Substitutions in an antibody Fv against a Nannocystis pusilla tetratricopeptide repeat protein

The target was a tetratricopeptide repeat protein from Nannocystis pusilla.

Target sequence: MFELYVMHARGIGCPEDQELALAWCRRGAEAGNLRAMGNLGGFYATGSGVERDPALALAWYERAAQAGHGRSAATLGTMYATGDCVPRSPERAREWFRAAEALDFDWREMAEAVELDPDEWEADAGDGAPSEG

Starting Fv, with heavy and light chains each numbered sequentially: VH: EVQLQESGPSLVKPSQTLSLTCSVTGDSVTSDSWSWIRKFPGNKLEYMGYIRYNGKTYYHPSLKSRISITRDTSKNQYYLQLNSVTTEDTATYYCASIEDIVWGAGTTVTVSS VL: DIVLTQSPATLSVTPGDSVSLSCRASQSVMFLLHWYQQKSHESPRLLIKYATNRESGIPSRFSGSGSGTDFTLSINSVETEDFGMYFCQQDYSRPLTFGGGTKLEIK

Structure prediction before any mutation:
């Protein structure tokens, strides 16, 4: 299901393919496909193929993260850190970055891509516990 | 289908080193993160530490001075070493995978004179 | 360390009863809370991952709810095979910690 979305989104550049890509992405997201959930969040966050809807973007990213999708957790971290789609909240951003790390996703590279200094955004900057790799 | 099996001594004297082996089948020891967990008498569970797919380790702070978790990719095994044991270390020791969340059967270790 | 407090310590029930087991965290762990079952002479078995996600092969009578600091494991219509120990575990913050357990036993 998600692979059909990718084929329609990337292989054919007509407007009908974009509608088909969104429809397949929505079906995949509703069936629990983690990438489709995250991508659907992105469509609502940017208004790509749908009317922009920050609340739905947030909801889909949160569902994806809770289902185990680390990239969506990191995305939520950057959204709260920068105030994209949501009011800026450094506290919630740090919580989501920690969740991304617990989900084994390298949130630090994503933070750098949006010009955040990952060292300033560590949730427990004073935590002296050793890294466990 | 991942399977884990602990092996090692069932009795260790105080001040000695406890050494346990976890044999992994059905997956490569480099494909997951692998943990040691122990259950004390009275049903208290403690997450002792783990070794990640890339070889980096995490240890519970209360154990950090005396614990070591290592692996041998050629034997597809990973190991627990706990130095300077006391009777407080008497427990059932489990190896477990983190991502697949599969536990071994457990091995009971008694620390006694 | 994040302390997970499970209550009650013991639940005595008759097969067919529905029950709820509580796990309260000393600080928020978001959704990063898991539930395990351990029967006598067996290793722990994962029931619920990420607060609400039932693992494959786990009967639908098991469900998880909650987020942040308050979590619940619900068993709808307890069966005789369900008696044993139940533990919650968080992986939000190091060190990773377990709750003290709830014993589900036959009345």
């Amino acid at each position: 299901m998600f692979e059909l979305y990718v084929m329609h989104a990337r292989g054919i550049g007509c407007p009908e393919d974009q509608e088909l890509a969104l429809a397949w992405c929505r079906r995949g997201a509703e069936a629990g496909n983690l990438r489709a959930m995250g991508n659907l969040g992105g469509f609502y966050a940017t208004g790509s193929g749908v009317e922009r809807d920050p609340a739905l973007a947030l909801a889909w990213y949160e569902r994806a993260a809770q289902a185990g999708h680390g990239r969506s957790a990191a995305t939520l971290g950057t959204m709260y850190a920068t105030g994209d789609c949501v009011p800026r909240s450094p506290e919630r951003a740090r919580e989501w970055f920690r969740a991304a790390e617990a989900l084994d996703f390298d949130w630090r590279e994503m933070a750098e891509a949006v010009e955040l200094d990952p060292d300033e955004w560590e949730a427990d900057a004073g935590d002296g516990a050793p890294s466990e790799g | 289908e991942v399977q884990l099996q602990e092996s090692g001594p069932s009795l260790v004297k105080p001040s000695q080193t406890l050494s346990l082996t976890c044999s992994v089948t059905g997956d490569s020891v480099t494909s997951d993160s692998w943990s040691w967990i122990r259950k004390f008498p009275g049903n208290k569970l403690e997450y002792m530490g783990y070794i990640r797919y890339n070889g980096k380790t995490y240890y519970h702070p209360s154990l950090k001075s005396r614990i070591s978790i290592t692996r041998d990719t050629s034997k597809n095994q990973y190991y627990l070493q706990l130095n300077s044991v006391t009777t407080e270390d008497t427990a059932t020791y489990y190896c477990a995978s983190i991502e697949d969340i599969v536990w071994g059967a457990g091995t009971t270790v008694t620390v006694s004179s | 360390d994040i302390v997970l407090t499970q209550s009650p310590a013991t639940l005595s029930v008759t097969p067919g009863d529905s029950v709820s087991l509580s796990c309260r965290a000393s600080q928020s762990v978001m959704f990063l809370l898991h539930w395990y079952q351990q029967k006598s002479h067996e290793s722990p078995r994962l029931l619920i991952k990420y607060a609400t996600n039932r693992e494959s092969g786990i009967p639908s009578r098991f469900s998880g709810s909650g987020s942040g600091t308050d979590f619940t494991l619900s068993i709808n219509s307890v069966e005789t095979e369900d008696f044993g120990m139940y533990f919650c575990q968080q992986d939000y913050s190091r060190p990773l910690t377990f709750g003290g357990g709830t014993k589900l036993e036959i009345k």

Every structure and every effect on binding described here was predicted by a model, and none was measured.

The first variant carried heavy Arg52→Gln in CDR-H2, where the arginine had formed a salt bridge with target Asp104. It ranked far worse than the starting design, which remained the running best. No reliable placement on the target emerged. Glutamine is polar but uncharged, so the starting interface probably depended on this charge pair.

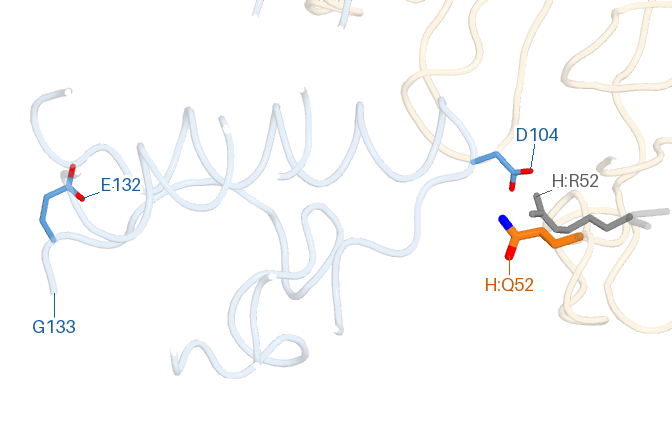
Heavy Arg52→Gln, with the old side chain in gray, the new one in orange, and target Asp104, Glu132 and Gly133 in blue. Dashes in these pictures mark polar contacts in a single prediction; only those that persist from model to model count as bonds in the text.

Light Tyr92→Asn replaced a CDR-L3 ring that had rested against target Arg98. This variant also ranked far worse, and its position on the target was uncertain. A small amide presumably could not supply the broad surface that tyrosine offers an arginine side chain.

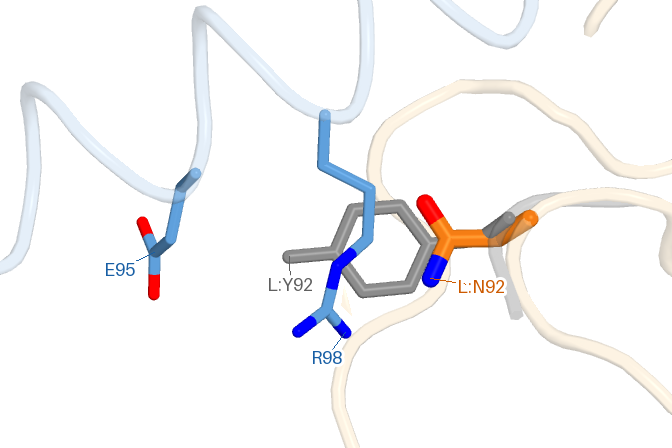
Light Tyr92→Asn beside target Glu95 and Arg98.

Heavy Tyr53→Arg changed a CDR-H2 residue that had lain against target Asp104. The variant ranked better and became the running best. The arginine formed a salt bridge with Asp104, suggesting that this carboxylate was better served by a positive charge than by an aromatic ring.

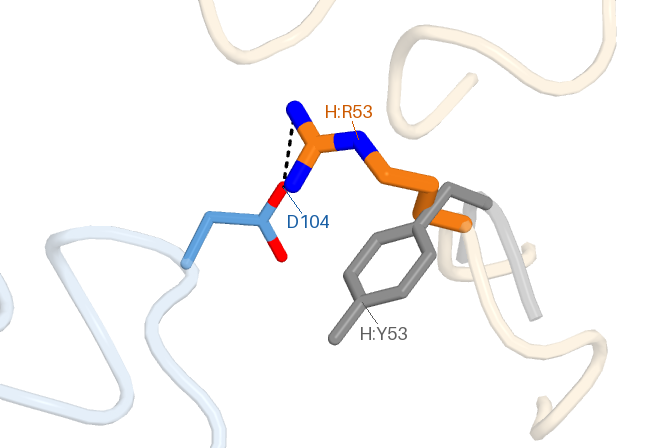
Heavy Tyr53→Arg beside target Asp104.

In CDR-H3, heavy Glu99→Arg reversed a negative charge that had sat close to the similarly charged target Asp104. The ranking was about the same, and the running best was kept. Heavy Arg99 formed a salt bridge with Asp104, and light Tyr50 gained a backbone hydrogen bond to target Gln66. These apparently favorable contacts did not explain the lack of improvement.

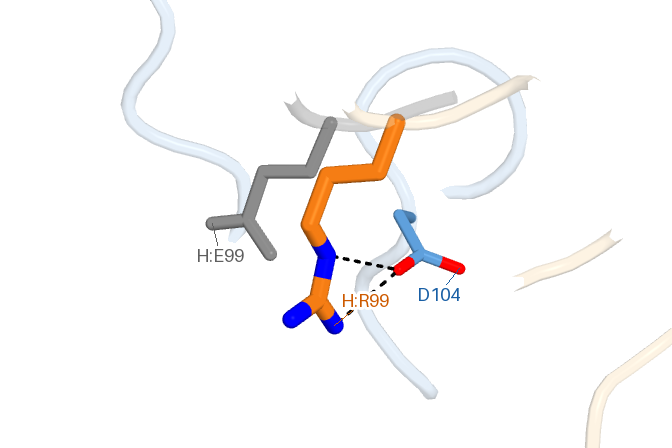
Heavy Glu99→Arg near target Asp104.

The next variant combined heavy Thr57→Ile in CDR-H2 with light Tyr92→Phe. The threonine had shared a backbone-to-backbone hydrogen bond with target Ser131, while the tyrosine had contacted target Arg98. The pair ranked about level with the running best and was not carried forward. The Fv shifted, leaving heavy Ile57 against target Glu132 and light Phe92 against target Glu95 and Arg98. The tyrosine hydroxyl may have been dispensable, although the substitutions could have offset each other.

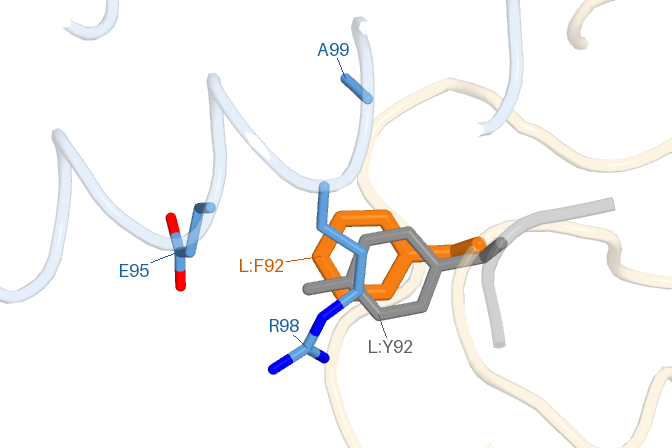
Light Tyr92→Phe with target Glu95, Arg98 and Ala99.

Heavy Ser33→His in CDR-H1 was paired with light Phe31→Asn in CDR-L1. The serine had only grazed target Asp104, whereas the phenylalanine had nestled against target Ala65, Gln66 and Trp96. Together they ranked far worse, and the complex could not be modelled with confidence. Lost aromatic packing, crowding near Asp104, or both could have been responsible.

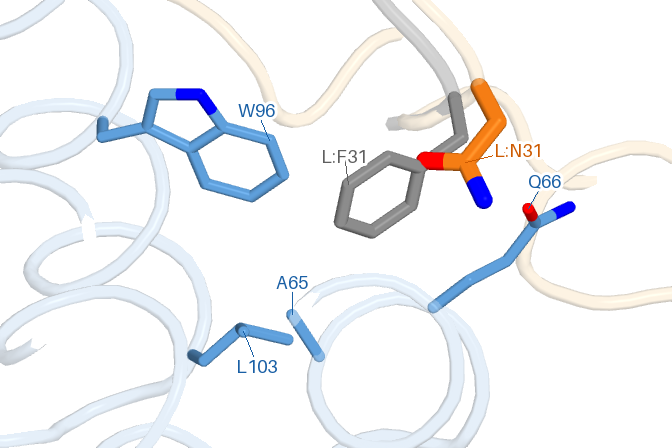
Light Phe31→Asn with target Ala65, Gln66, Trp96 and Leu103.

Heavy Ser33→Asp altered only the serine at the edge of target Asp104. It ranked worse than the running best. The new carboxylate lay close to that of Asp104, making charge repulsion the likely cause.

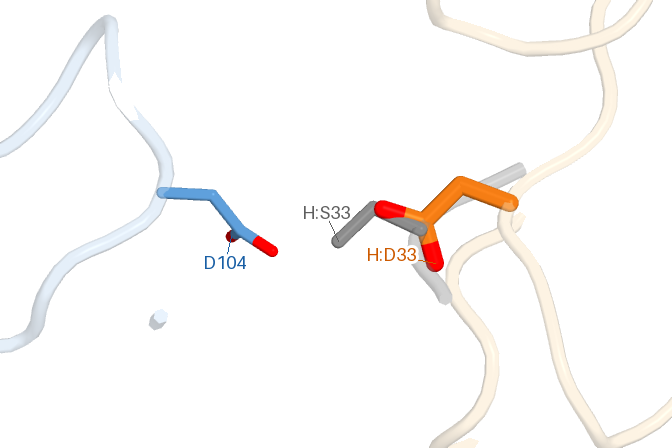
Heavy Ser33→Asp beside target Asp104.

Light Leu32→Val shortened a CDR-L1 side chain that had covered target Ala99 and Ala102. The result was a worse ranking. Valine still reached Ala102 but lost Ala99, which light Tyr92 now contacted. Alanines project little from a helix, so the longer leucine probably filled the space above them more completely.

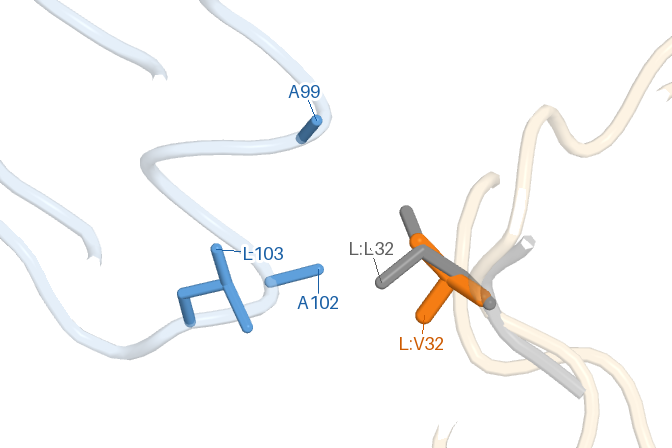
Light Leu32→Val with target Ala99, Ala102 and Leu103.

Light Phe31→Glu put an acid in place of the ring that had met target Ala65, Gln66 and Trp96. The variant ranked far worse and had no dependable predicted arrangement. This largely nonpolar patch probably suited an aromatic ring much more than a carboxylate, which is costly to remove from water. That reading also fitted the earlier pair containing light Asn31.

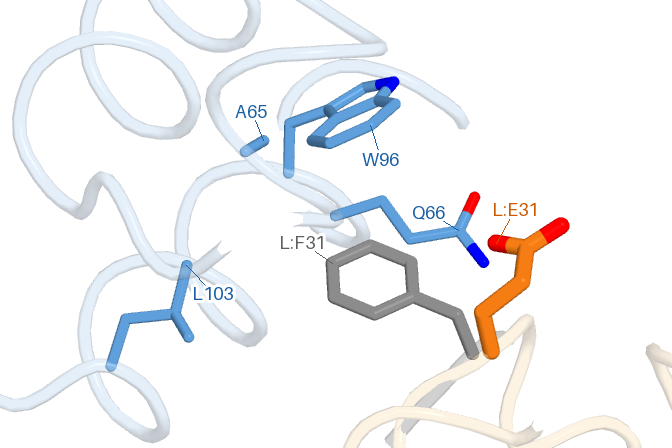
Light Phe31→Glu with target Ala65, Gln66, Trp96 and Leu103.

Light Tyr92→His exchanged the ring lying against target Arg98 for a smaller, more polar one. It ranked far worse. Histidine still lay against Arg98, so the contacts alone did not account for the drop. Taken with the asparagine and phenylalanine variants, the result suggested a preference for a larger, more hydrophobic ring, which generally pairs well with arginine.

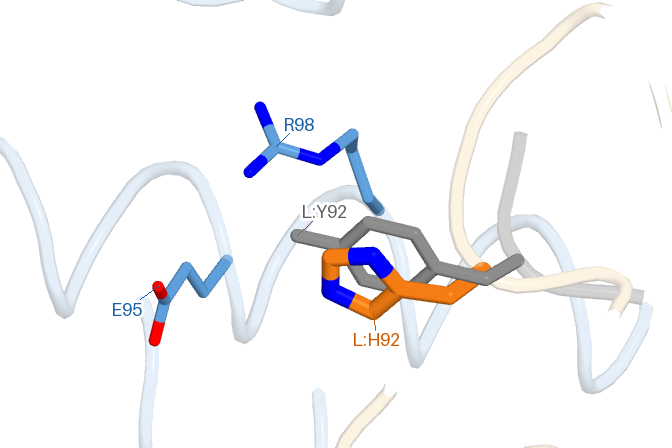
Light Tyr92→His near target Glu95 and Arg98.

Heavy Lys56→Arg in CDR-H2 was then combined with heavy Glu99→Arg. The lysine had made only marginal contact with target Ser131, and the glutamate had remained near target Asp104. This variant ranked better, and both substitutions joined heavy Arg53 in the running best. The Fv moved, placing heavy Arg56 against target Pro130 and, despite their like charges, target Arg108, while heavy Arg99 only brushed Asp104. Elsewhere, heavy Arg52 gained packing against target Glu101, heavy Arg53 a hydrogen bond to the Asp104 backbone, and light Asp91 contact with target Ala102. Because Glu99→Arg alone had made little difference, Arg56 probably contributed, by itself or jointly with Arg99. Arginines can stack through their flat guanidinium groups, which may have favored the new orientation.

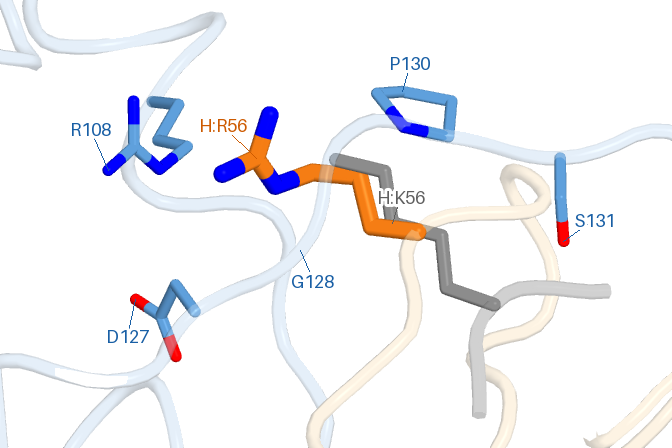
Heavy Lys56→Arg with target Arg108, Pro130 and Ser131 among the surrounding residues.

Light Leu32→Glu introduced a charge where leucine had rested on target Ala99 and Ala102. Against the new running best it ranked far worse, with no trustworthy binding geometry. The alanine methyl groups offered a carboxylate no polar partner, and together with the valine result this implied that both reach and hydrophobicity mattered.

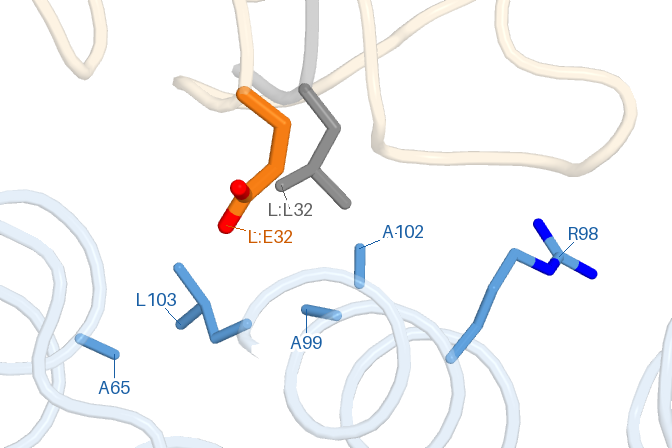
Light Leu32→Glu with target Ala65, Arg98, Ala99, Ala102 and Leu103.

Also in CDR-L1, light Met30→Tyr replaced a side chain that had lain along target Glu95, Trp96 and Ala99. The ranking was far worse, and the placement of the Fv was unresolved. Flexible methionine may have followed a contour that a wider, rigid ring could not.

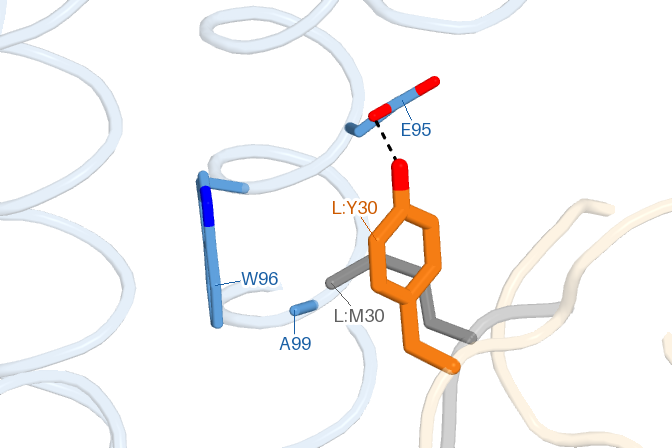
Light Met30→Tyr with target Glu95, Trp96 and Ala99.

Light Asp91→Leu removed a CDR-L3 acid that had sat against target Ala102. The variant ranked better and took over as the running best. Leucine made only slight contact with Ala102, so added packing did not explain the gain. The benefit may instead have come from removing a negative charge beside a nonpolar residue on a generally acidic surface.

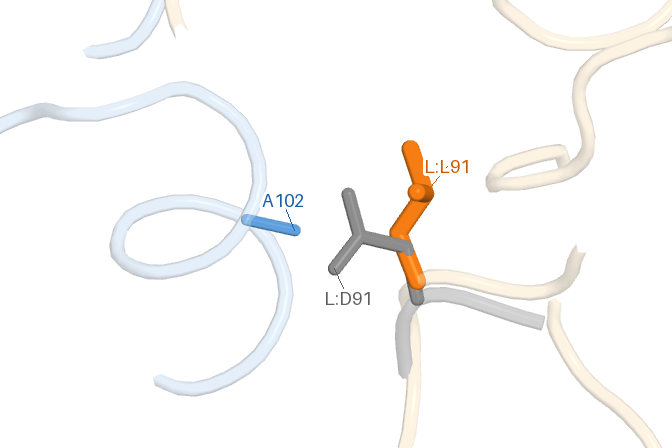
Light Asp91→Leu beside target Ala102.

Heavy Arg52→Gln was tried again in this background. By now the arginine formed salt bridges with target Glu101 and Asp104, lay against Glu101 and hydrogen-bonded to its backbone. The variant ranked about the same, and Arg52 was retained. Glutamine made a hydrogen bond to Glu101. The contrast with the first variant suggested that heavy Arg53 and Arg99 now supplied enough positive charge around Asp104 to make that of Arg52 less important.

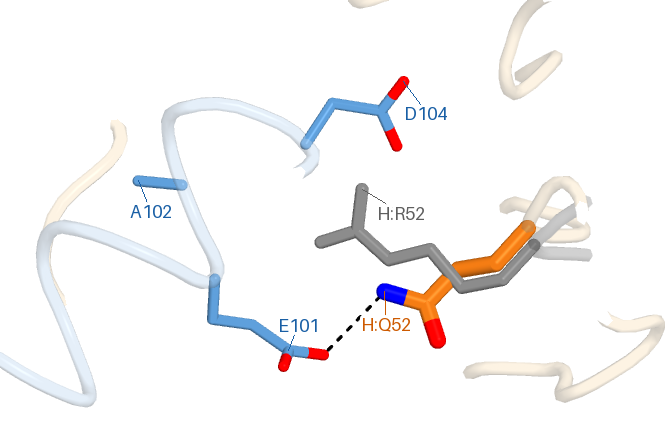
Heavy Arg52→Gln with target Glu101, Ala102 and Asp104.

The best design overall carried heavy Tyr53→Arg, Lys56→Arg and Glu99→Arg together with light Asp91→Leu. It ranked far better than the starting design, and its interface was predicted with confidence.

Final sequence: VH: EVQLQESGPSLVKPSQTLSLTCSVTGDSVTSDSWSWIRKFPGNKLEYMGYIRRNGRTYYHPSLKSRISITRDTSKNQYYLQLNSVTTEDTATYYCASIRDIVWGAGTTVTVSS VL: DIVLTQSPATLSVTPGDSVSLSCRASQSVMFLLHWYQQKSHESPRLLIKYATNRESGIPSRFSGSGSGTDFTLSINSVETEDFGMYFCQQLYSRPLTFGGGTKLEIK

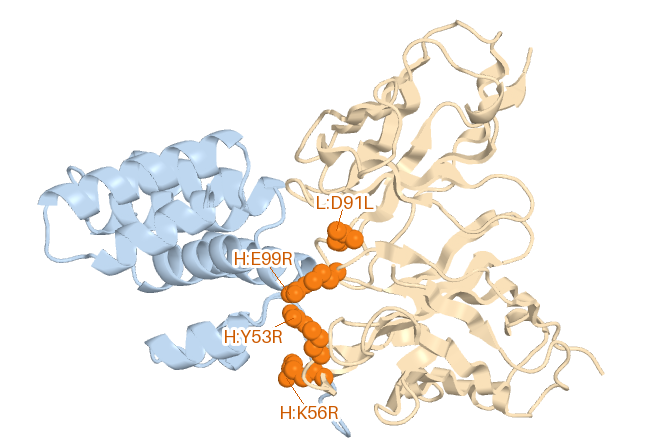
The whole final complex, with the target in pale blue, the Fv in pale orange and the substituted side chains as orange spheres.

Overall, the predictions favored a binder that combined positive charge around target Glu101 and Asp104 with closely fitted nonpolar side chains on the neighboring helices. In the final model, heavy Arg52, Arg53 and Arg99 formed salt bridges with the loop residue Asp104, and the small, neutral heavy Ser33 hydrogen-bonded to it. Glutamine was tolerated at heavy position 52 only in the later, arginine-rich background. Heavy Arg56 lay against target Arg108. Light Arg94 paired with target Glu101, Glu122, Asp124 and Asp127, and light Tyr50, Thr52 and Asn53 hydrogen-bonded to target Gln66, although these light-chain positions were never varied.

On the helices, the predictions favored flexible methionine at light position 30 and phenylalanine at 31 around target Trp96, leucine at light 32 over target Ala99, Ala102 and Leu103, and leucine rather than aspartate at light 91. Tyrosine, or possibly phenylalanine, suited light 92 against target Arg98. They disfavored acids at heavy 33 and light 31 or 32, a bulky tyrosine at light 30, the shorter valine at light 32, and smaller polar side chains at light 92.